The target is PTS system mannose-specific transporter subunit IIA, from Gammaproteobacteria.

Target sequence (possibly one domain of the protein): MKALKGQTGWKKRPLRPRLPQRQKPPHRPNPWGPNDYMVIGLARIDDRLIHGQVATRWTKETNVTRIIVVSDEVAADTVRKTLLTQVAPPGVTAHVVDVAKMIRVYNNPKYAGQRVMLLFTNPTDVERIVEGGVKITSVNIGGMAFRQGKTQVNNAISVDAKDIEAFKKLNARGIELEARKVSTDPKLKMMDLIAKVDK

Starting nanobody, numbered sequentially along the chain: QVQLVESGGGSVQAGGSLRLSCAASGYTVSDALNAWFRQAPGKGDERVAVIFAGLGLLNYADSVKGRFTISQDNAKNTVYLQMNSLKPEDTALYYCASLIGDIAGFRFYNWGQGTQVTVSS

Every structure described here, and every gain, loss or lack of change in binding, is a computational estimate rather than a measurement.

## Step 1: Phe108Leu

What does Phe108Leu, in the binder's CDR3 loop, do to the starting design?

Prediction: It is expected to hurt binding. Phe108 makes no consistent contact with the target, yet with leucine there the complex cannot be modelled reliably. The contacts don't explain this, though the ring may help support the loop. The starting design remains the incumbent, the best so far and the basis for the next substitution.

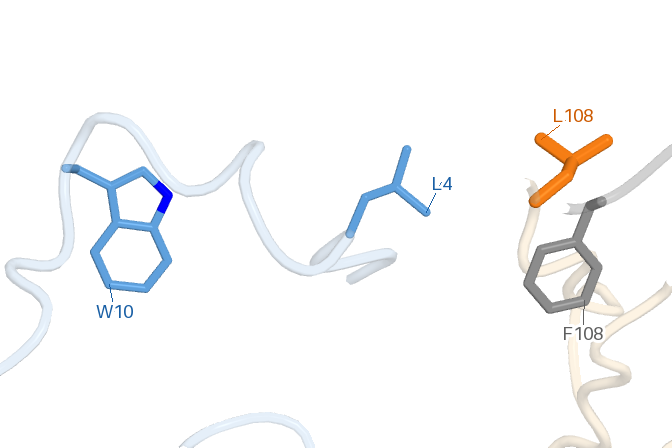
Phe108Leu near target Leu4 and Trp10, with the old side chain in gray, the new one in orange and target residues in blue. Each close-up shows one of several predicted models, with close polar atoms joined by dashes; the discussion ignores those that don't recur across predictions.

## Step 2: Phe106Ile

How does the binder respond to Phe106Ile, also in CDR3?

Prediction: This substitution is predicted to diminish binding, and it is dropped. Phe106 rests against Val79, Arg80 and Leu83 on a target helix, while the isoleucine variant has no dependable placement. Isoleucine is hydrophobic too, but a smaller, branched side chain probably cannot cover that patch as a broad, flat ring does.

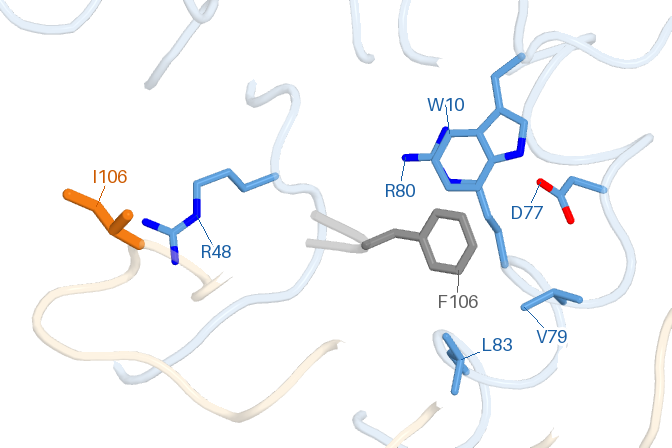
Phe106Ile laid onto the earlier design's pose, with target Trp10, Arg48, Asp77, Val79, Arg80 and Leu83.

## Step 3: Phe108Met

What about methionine at binder position 108, with Phe108Met?

Prediction: It is expected to hurt, so Phe108 stays. As with leucine, there is no steady target contact to lose, yet the binding pose becomes uncertain. Two different nonaromatic, hydrophobic replacements now fare worse, suggesting that the ring has a structural role within the nanobody.

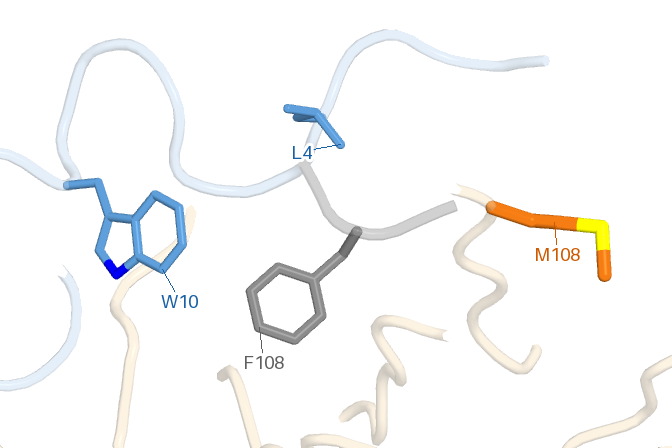
Phe108Met, shown with target Leu4 and Trp10.

## Step 4: Ile103Val

What follows from shortening a CDR3 side chain with Ile103Val?

Prediction: The change is predicted to boost binding, and this variant becomes the incumbent. Both isoleucine and valine sit against target Leu83, so the contacts alone don't account for the gain. Valine keeps the branched, hydrophobic character with one carbon fewer, which may let the loop settle more comfortably against the helix.

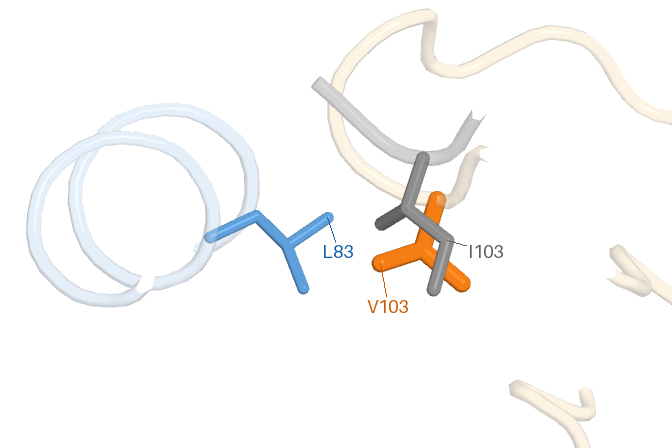
Ile103Val beside target Leu83.

## Step 5: Leu57Ile

How does Leu57Ile, a swap between isomers in CDR2, compare with the incumbent?

Prediction: Binding is predicted to diminish sharply, and leucine is kept. Binder Leu57 leans on target Thr82, whereas the isoleucine variant cannot be placed with confidence. The two side chains are the same size, but isoleucine branches closer to the backbone. That shape may disturb either the loop or its fit against the helix.

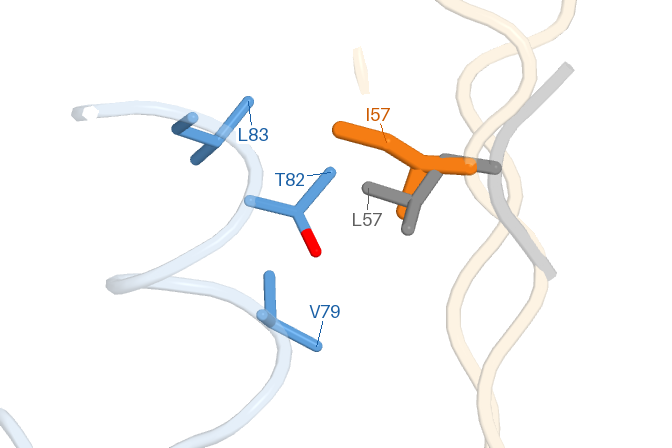
Leu57Ile superimposed on the earlier design's pose, with target Val79, Thr82 and Leu83.

## Step 6: Asp102Tyr

What happens when Asp102Tyr puts an aromatic ring into CDR3?

Prediction: The substitution is expected to hurt and is not carried forward. Binder Asp102 forms a salt bridge with target Arg48, and with tyrosine no reliable complex emerges. Tyrosine both removes the negative charge and adds considerable bulk next to a polar target loop, so this step cannot tell us which matters more.

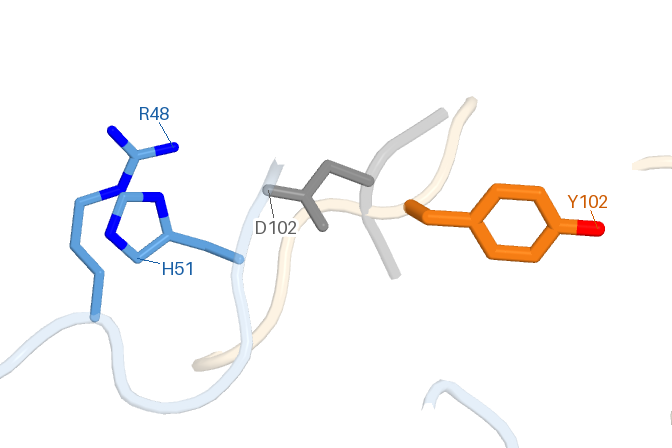
Asp102Tyr laid onto the earlier design's pose, with target Arg48 and His51.

## Step 7: Asn59Val

What is the effect of Asn59Val in CDR2?

Prediction: Valine is predicted to diminish binding, leaving the incumbent unchanged. Binder Asn59 lies against target Val79, so a hydrophobic replacement might seem a natural match, but the variant's pose is uncertain. The position may need asparagine's shape or a polar group that is comfortable in water. A nonpolar neighbor does not always call for a nonpolar partner.

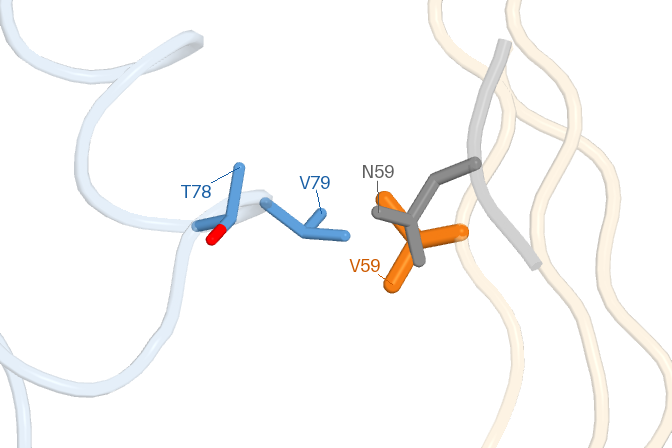
Asn59Val with target Thr78 and Val79.

## Step 8: Leu55Phe

How does the design fare with Leu55Phe, elsewhere in CDR2?

Prediction: It is expected to hurt a great deal, and Leu55 stays. The binder's leucine contacts Gln86 on the target helix, while the phenylalanine variant finds no convincing binding position. The larger, more rigid ring may fit poorly where leucine lies along the glutamine side chain.

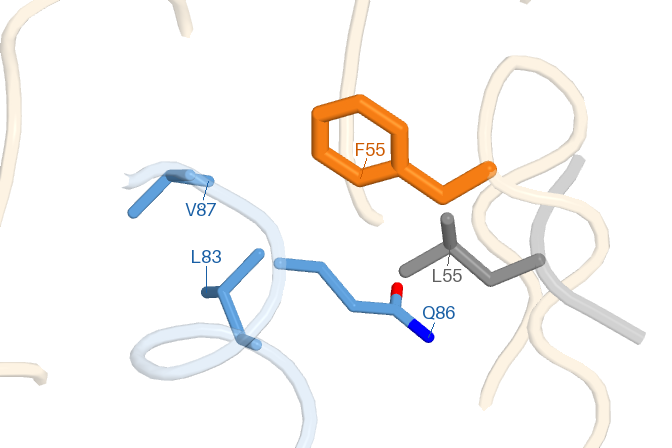
Leu55Phe alongside target Leu83, Gln86 and Val87.

## Step 9: Val50Met

What does lengthening a CDR2 side chain with Val50Met do?

Prediction: A large drop in binding is predicted, so the substitution is discarded. Binder Val50 touches target Val79, and with methionine the arrangement of the two proteins is no longer well defined. Binder Asn59 and Phe106 also meet Val79, so there may be little room here for a longer side chain.

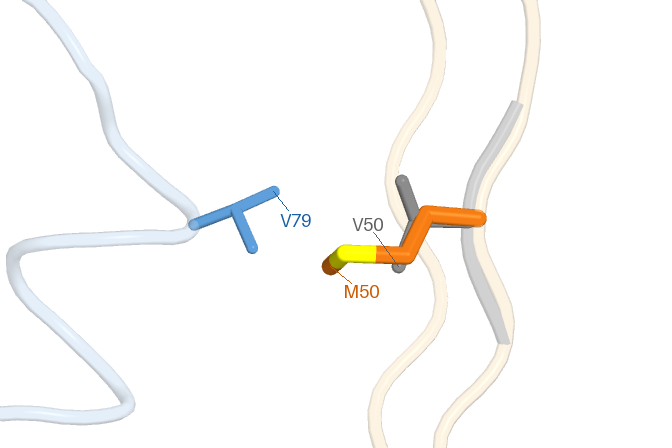
Val50Met overlaid on the earlier design's pose, with target Val79.

## Step 10: Tyr109Glu

What comes of adding a negative charge to CDR3 with Tyr109Glu?

Prediction: It is expected to help, and it joins Val103 in the new incumbent. Neither tyrosine nor glutamate at this position makes a lasting contact with the target. Elsewhere, binder Asp102 gains a contact with target His51. The benefit therefore looks indirect, perhaps arising from a shift in how CDR3 sits or from the change in charge.

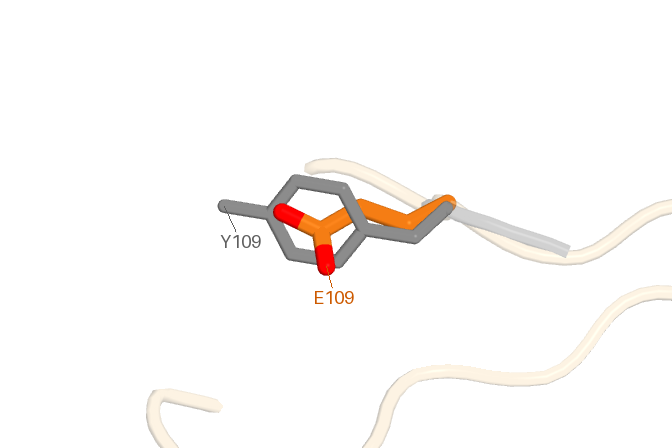
Tyr109Glu, with the old binder laid onto the new pose and no target residue close enough to be drawn.

## Step 11: Gly105Thr

How does Gly105Thr, which adds a side chain in CDR3, affect the binder?

Prediction: Threonine is predicted to boost binding and is carried into the incumbent. Binder Gly105 only grazes target Arg48 and Ile50, whereas Thr105 rests against Arg48. Its small side chain plausibly fills space beside the arginine, and it may also make the loop less flexible. The gain comes even though binder Val50 loses its contact with target Val79.

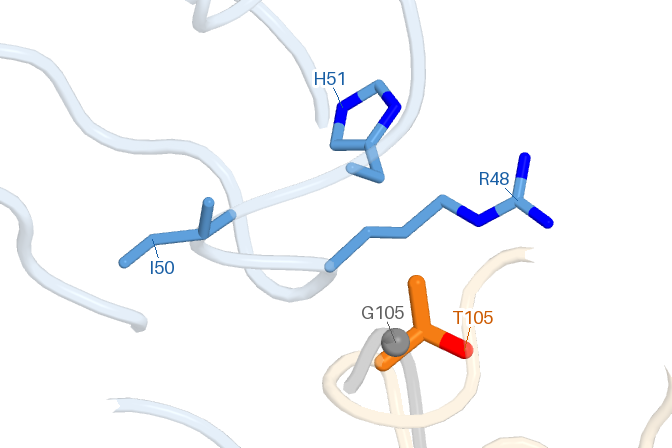
Gly105Thr with target Arg48, Ile50 and His51.

## Step 12: Phe52Tyr

What does the extra hydroxyl of Phe52Tyr do in CDR2?

Prediction: Binding is expected to stay about the same, so the incumbent keeps phenylalanine. Either ring lies against target Leu83, suggesting that the shared aromatic surface does the work and the hydroxyl is tolerated. Binder Arg107 also loses its close approach to the similarly charged target Arg48, without a clear overall benefit.

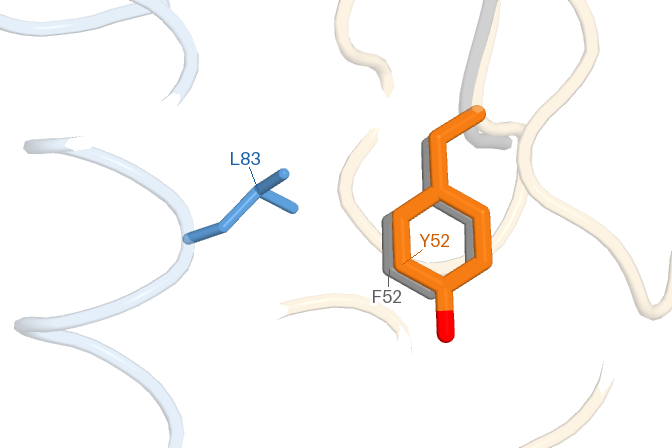
Phe52Tyr next to target Leu83.

## Step 13: Phe52Pro

And what about Phe52Pro at the same binder position?

Prediction: Proline is predicted to diminish binding severely and is set aside. Phe52 covers target Leu83, but the proline variant yields no trustworthy pose. Proline removes the aromatic surface, restricts the backbone and lacks a backbone hydrogen-bond donor. Given that tyrosine is tolerated, the likely cause is the missing ring, a distorted CDR2, or both.

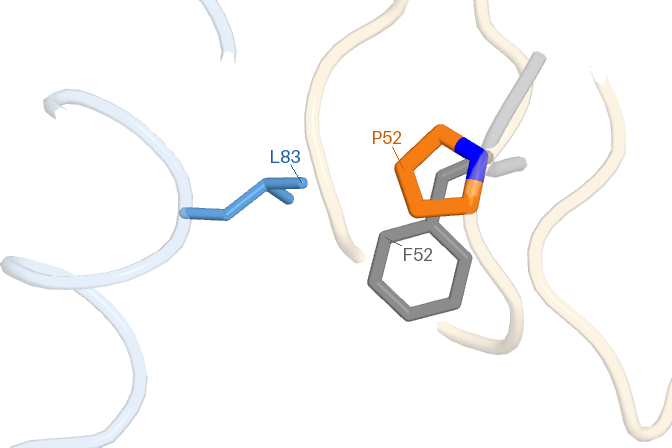
Phe52Pro next to target Leu83.

## Step 14: Leu55Glu

How does a charged residue in CDR2, introduced by Leu55Glu, compare?

Prediction: It is expected to hurt, and the incumbent stands. Binder Leu55 sits against target Gln86, while glutamate only brushes it. Glutamate could in principle hydrogen-bond to glutamine, but no such bond appears. Together with the phenylalanine result, this suggests that the site prefers a medium-sized, nonaromatic, hydrophobic side chain.

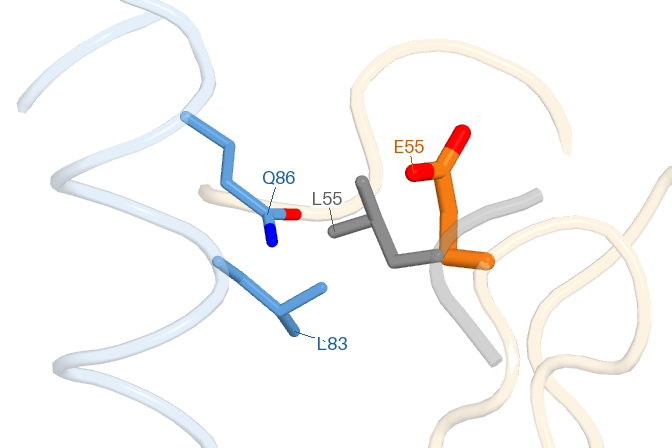
Leu55Glu with target Leu83 and Gln86.

## Step 15: Asp102Gly/Phe106Trp/Glu109Leu

What happens when CDR3 takes Asp102Gly/Phe106Trp/Glu109Leu all at once?

Prediction: The combination is predicted to diminish binding greatly, and none of it is kept. In the incumbent, Asp102 touches target His51, Phe106 covers target Val79, Arg80 and Leu83, and Glu109 has no steady partner. The variant cannot be positioned reliably. Glycine could loosen the loop, tryptophan could crowd the helix, and leucine removes a glutamate that was predicted to help, but their effects cannot be separated.

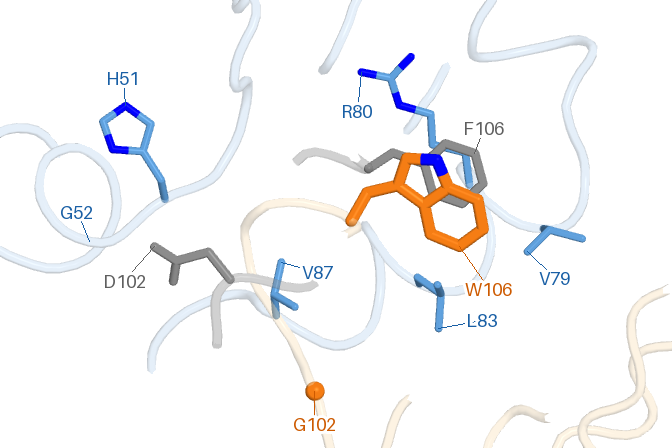
Phe106Trp and Asp102Gly with target His51, Gly52, Val79, Arg80, Leu83 and Val87.

## Step 16: Arg107Phe

What is the result of trading charge for a ring in CDR3 with Arg107Phe?

Prediction: Phenylalanine is expected to hurt, so arginine stays. In the incumbent, binder Arg107 forms a salt bridge with target Asp47 and also touches target Arg48, bringing two positive charges close together. Phe107 avoids that repulsion but makes no consistent target contact at all. The salt bridge and side-chain contact appear to be worth more than the repulsion costs.

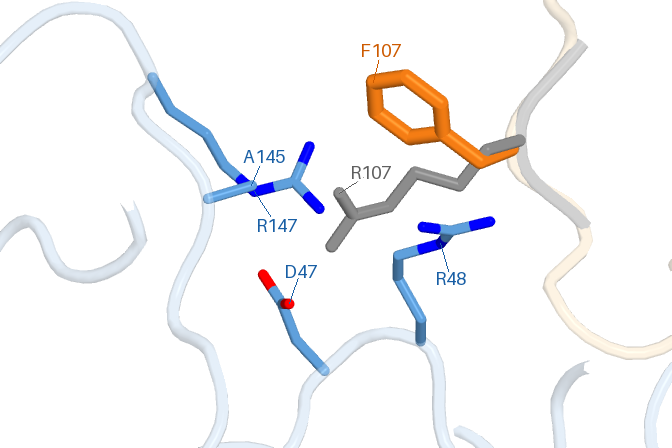
Arg107Phe with target Asp47, Arg48, Ala145 and Arg147.

## Step 17: Phe52Tyr/Leu99Ile/Asp102Gln

How does Phe52Tyr/Leu99Ile/Asp102Gln, spanning CDR2 and CDR3, compare with the incumbent?

Prediction: Together these substitutions are predicted to boost binding, and all three are carried forward. Binder Tyr52 keeps the contact with target Leu83, and neither leucine nor isoleucine at binder position 99 steadily touches the target. Gln102 retains aspartate's contact with target His51 and adds a hydrogen bond to the backbone of target Gly52, something its longer, amide-bearing side chain is well suited to do.

That bond is a plausible contributor, especially as Phe52Tyr alone makes little difference. Still, neither Asp102Gln nor Leu99Ile is tested alone, so the credit belongs to the combination.

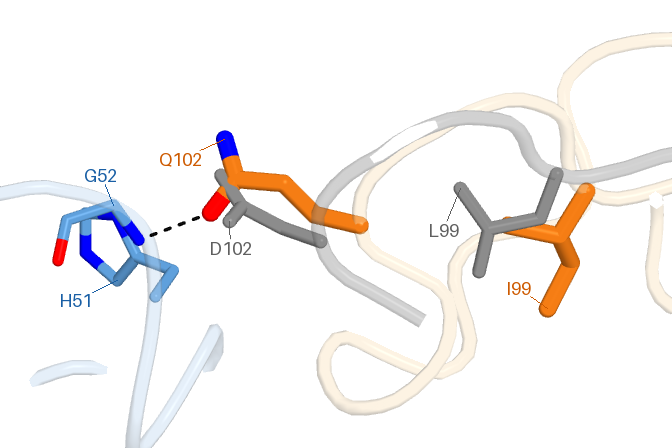
Asp102Gln and Leu99Ile with target His51 and Gly52.

## The resulting design

The best design overall carries Phe52Tyr/Leu99Ile/Asp102Gln/Ile103Val/Gly105Thr/Tyr109Glu. It is predicted to bind far better than the starting nanobody, and its interface is modelled with confidence.

Final sequence: QVQLVESGGGSVQAGGSLRLSCAASGYTVSDALNAWFRQAPGKGDERVAVIYAGLGLLNYADSVKGRFTISQDNAKNTVYLQMNSLKPEDTALYYCASIIGQVATFRFENWGQGTQVTVSS

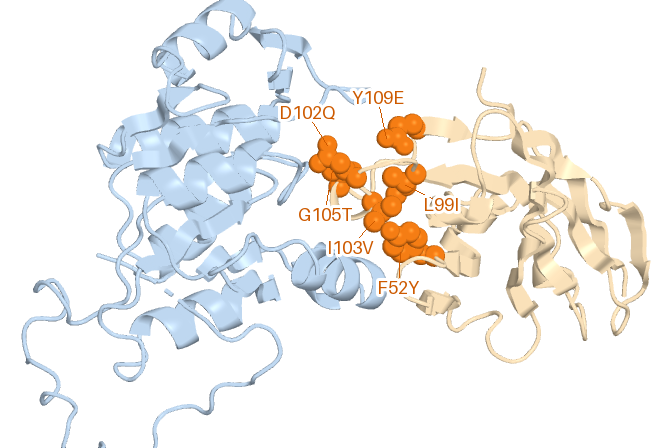
The whole final complex, with the target in pale blue, the binder in pale orange and side chains that differ from the start as orange spheres.

## What this target wants from a binder

The predictions favor close, largely hydrophobic coverage of the target helix around Val79 and Leu83. Binder Leu33, Tyr52, Val103, Ala104 and Phe106 all converge on Leu83. Phe106 also reaches target Val79 and Arg80, and Ala104 reaches target Leu84 and Val87. The preferred side chains are phenylalanine at binder position 106, phenylalanine or tyrosine at 52, and compact valine at 103. Around them, binder Leu55 meets target Gln86, Asn59 meets target Val79, and framework Arg47 forms a salt bridge with target Asp77.

Against the target loop from Asp47 to Gly52, the predictions favor polar side chains. Binder Arg107 pairs with target Asp47 through a salt bridge and a backbone hydrogen bond, and small Thr105 rests on target Arg48. Gln102, favored as part of a combination, engages target His51 and the Gly52 backbone. Away from direct contact, phenylalanine is preferred at binder position 108 and glutamate at 109.

The predictions argue against added bulk at binder positions 50 and 55, glutamate at 55, proline at 52, valine at 59, tyrosine at 102 and phenylalanine at 107. Even conservative swaps deserve caution: Phe106Ile is expected to hurt, and Leu57Ile to hurt a great deal, although Leu57 makes no steady target contact in the final model. This surface appears to reward the shape of a side chain as much as its hydrophobicity.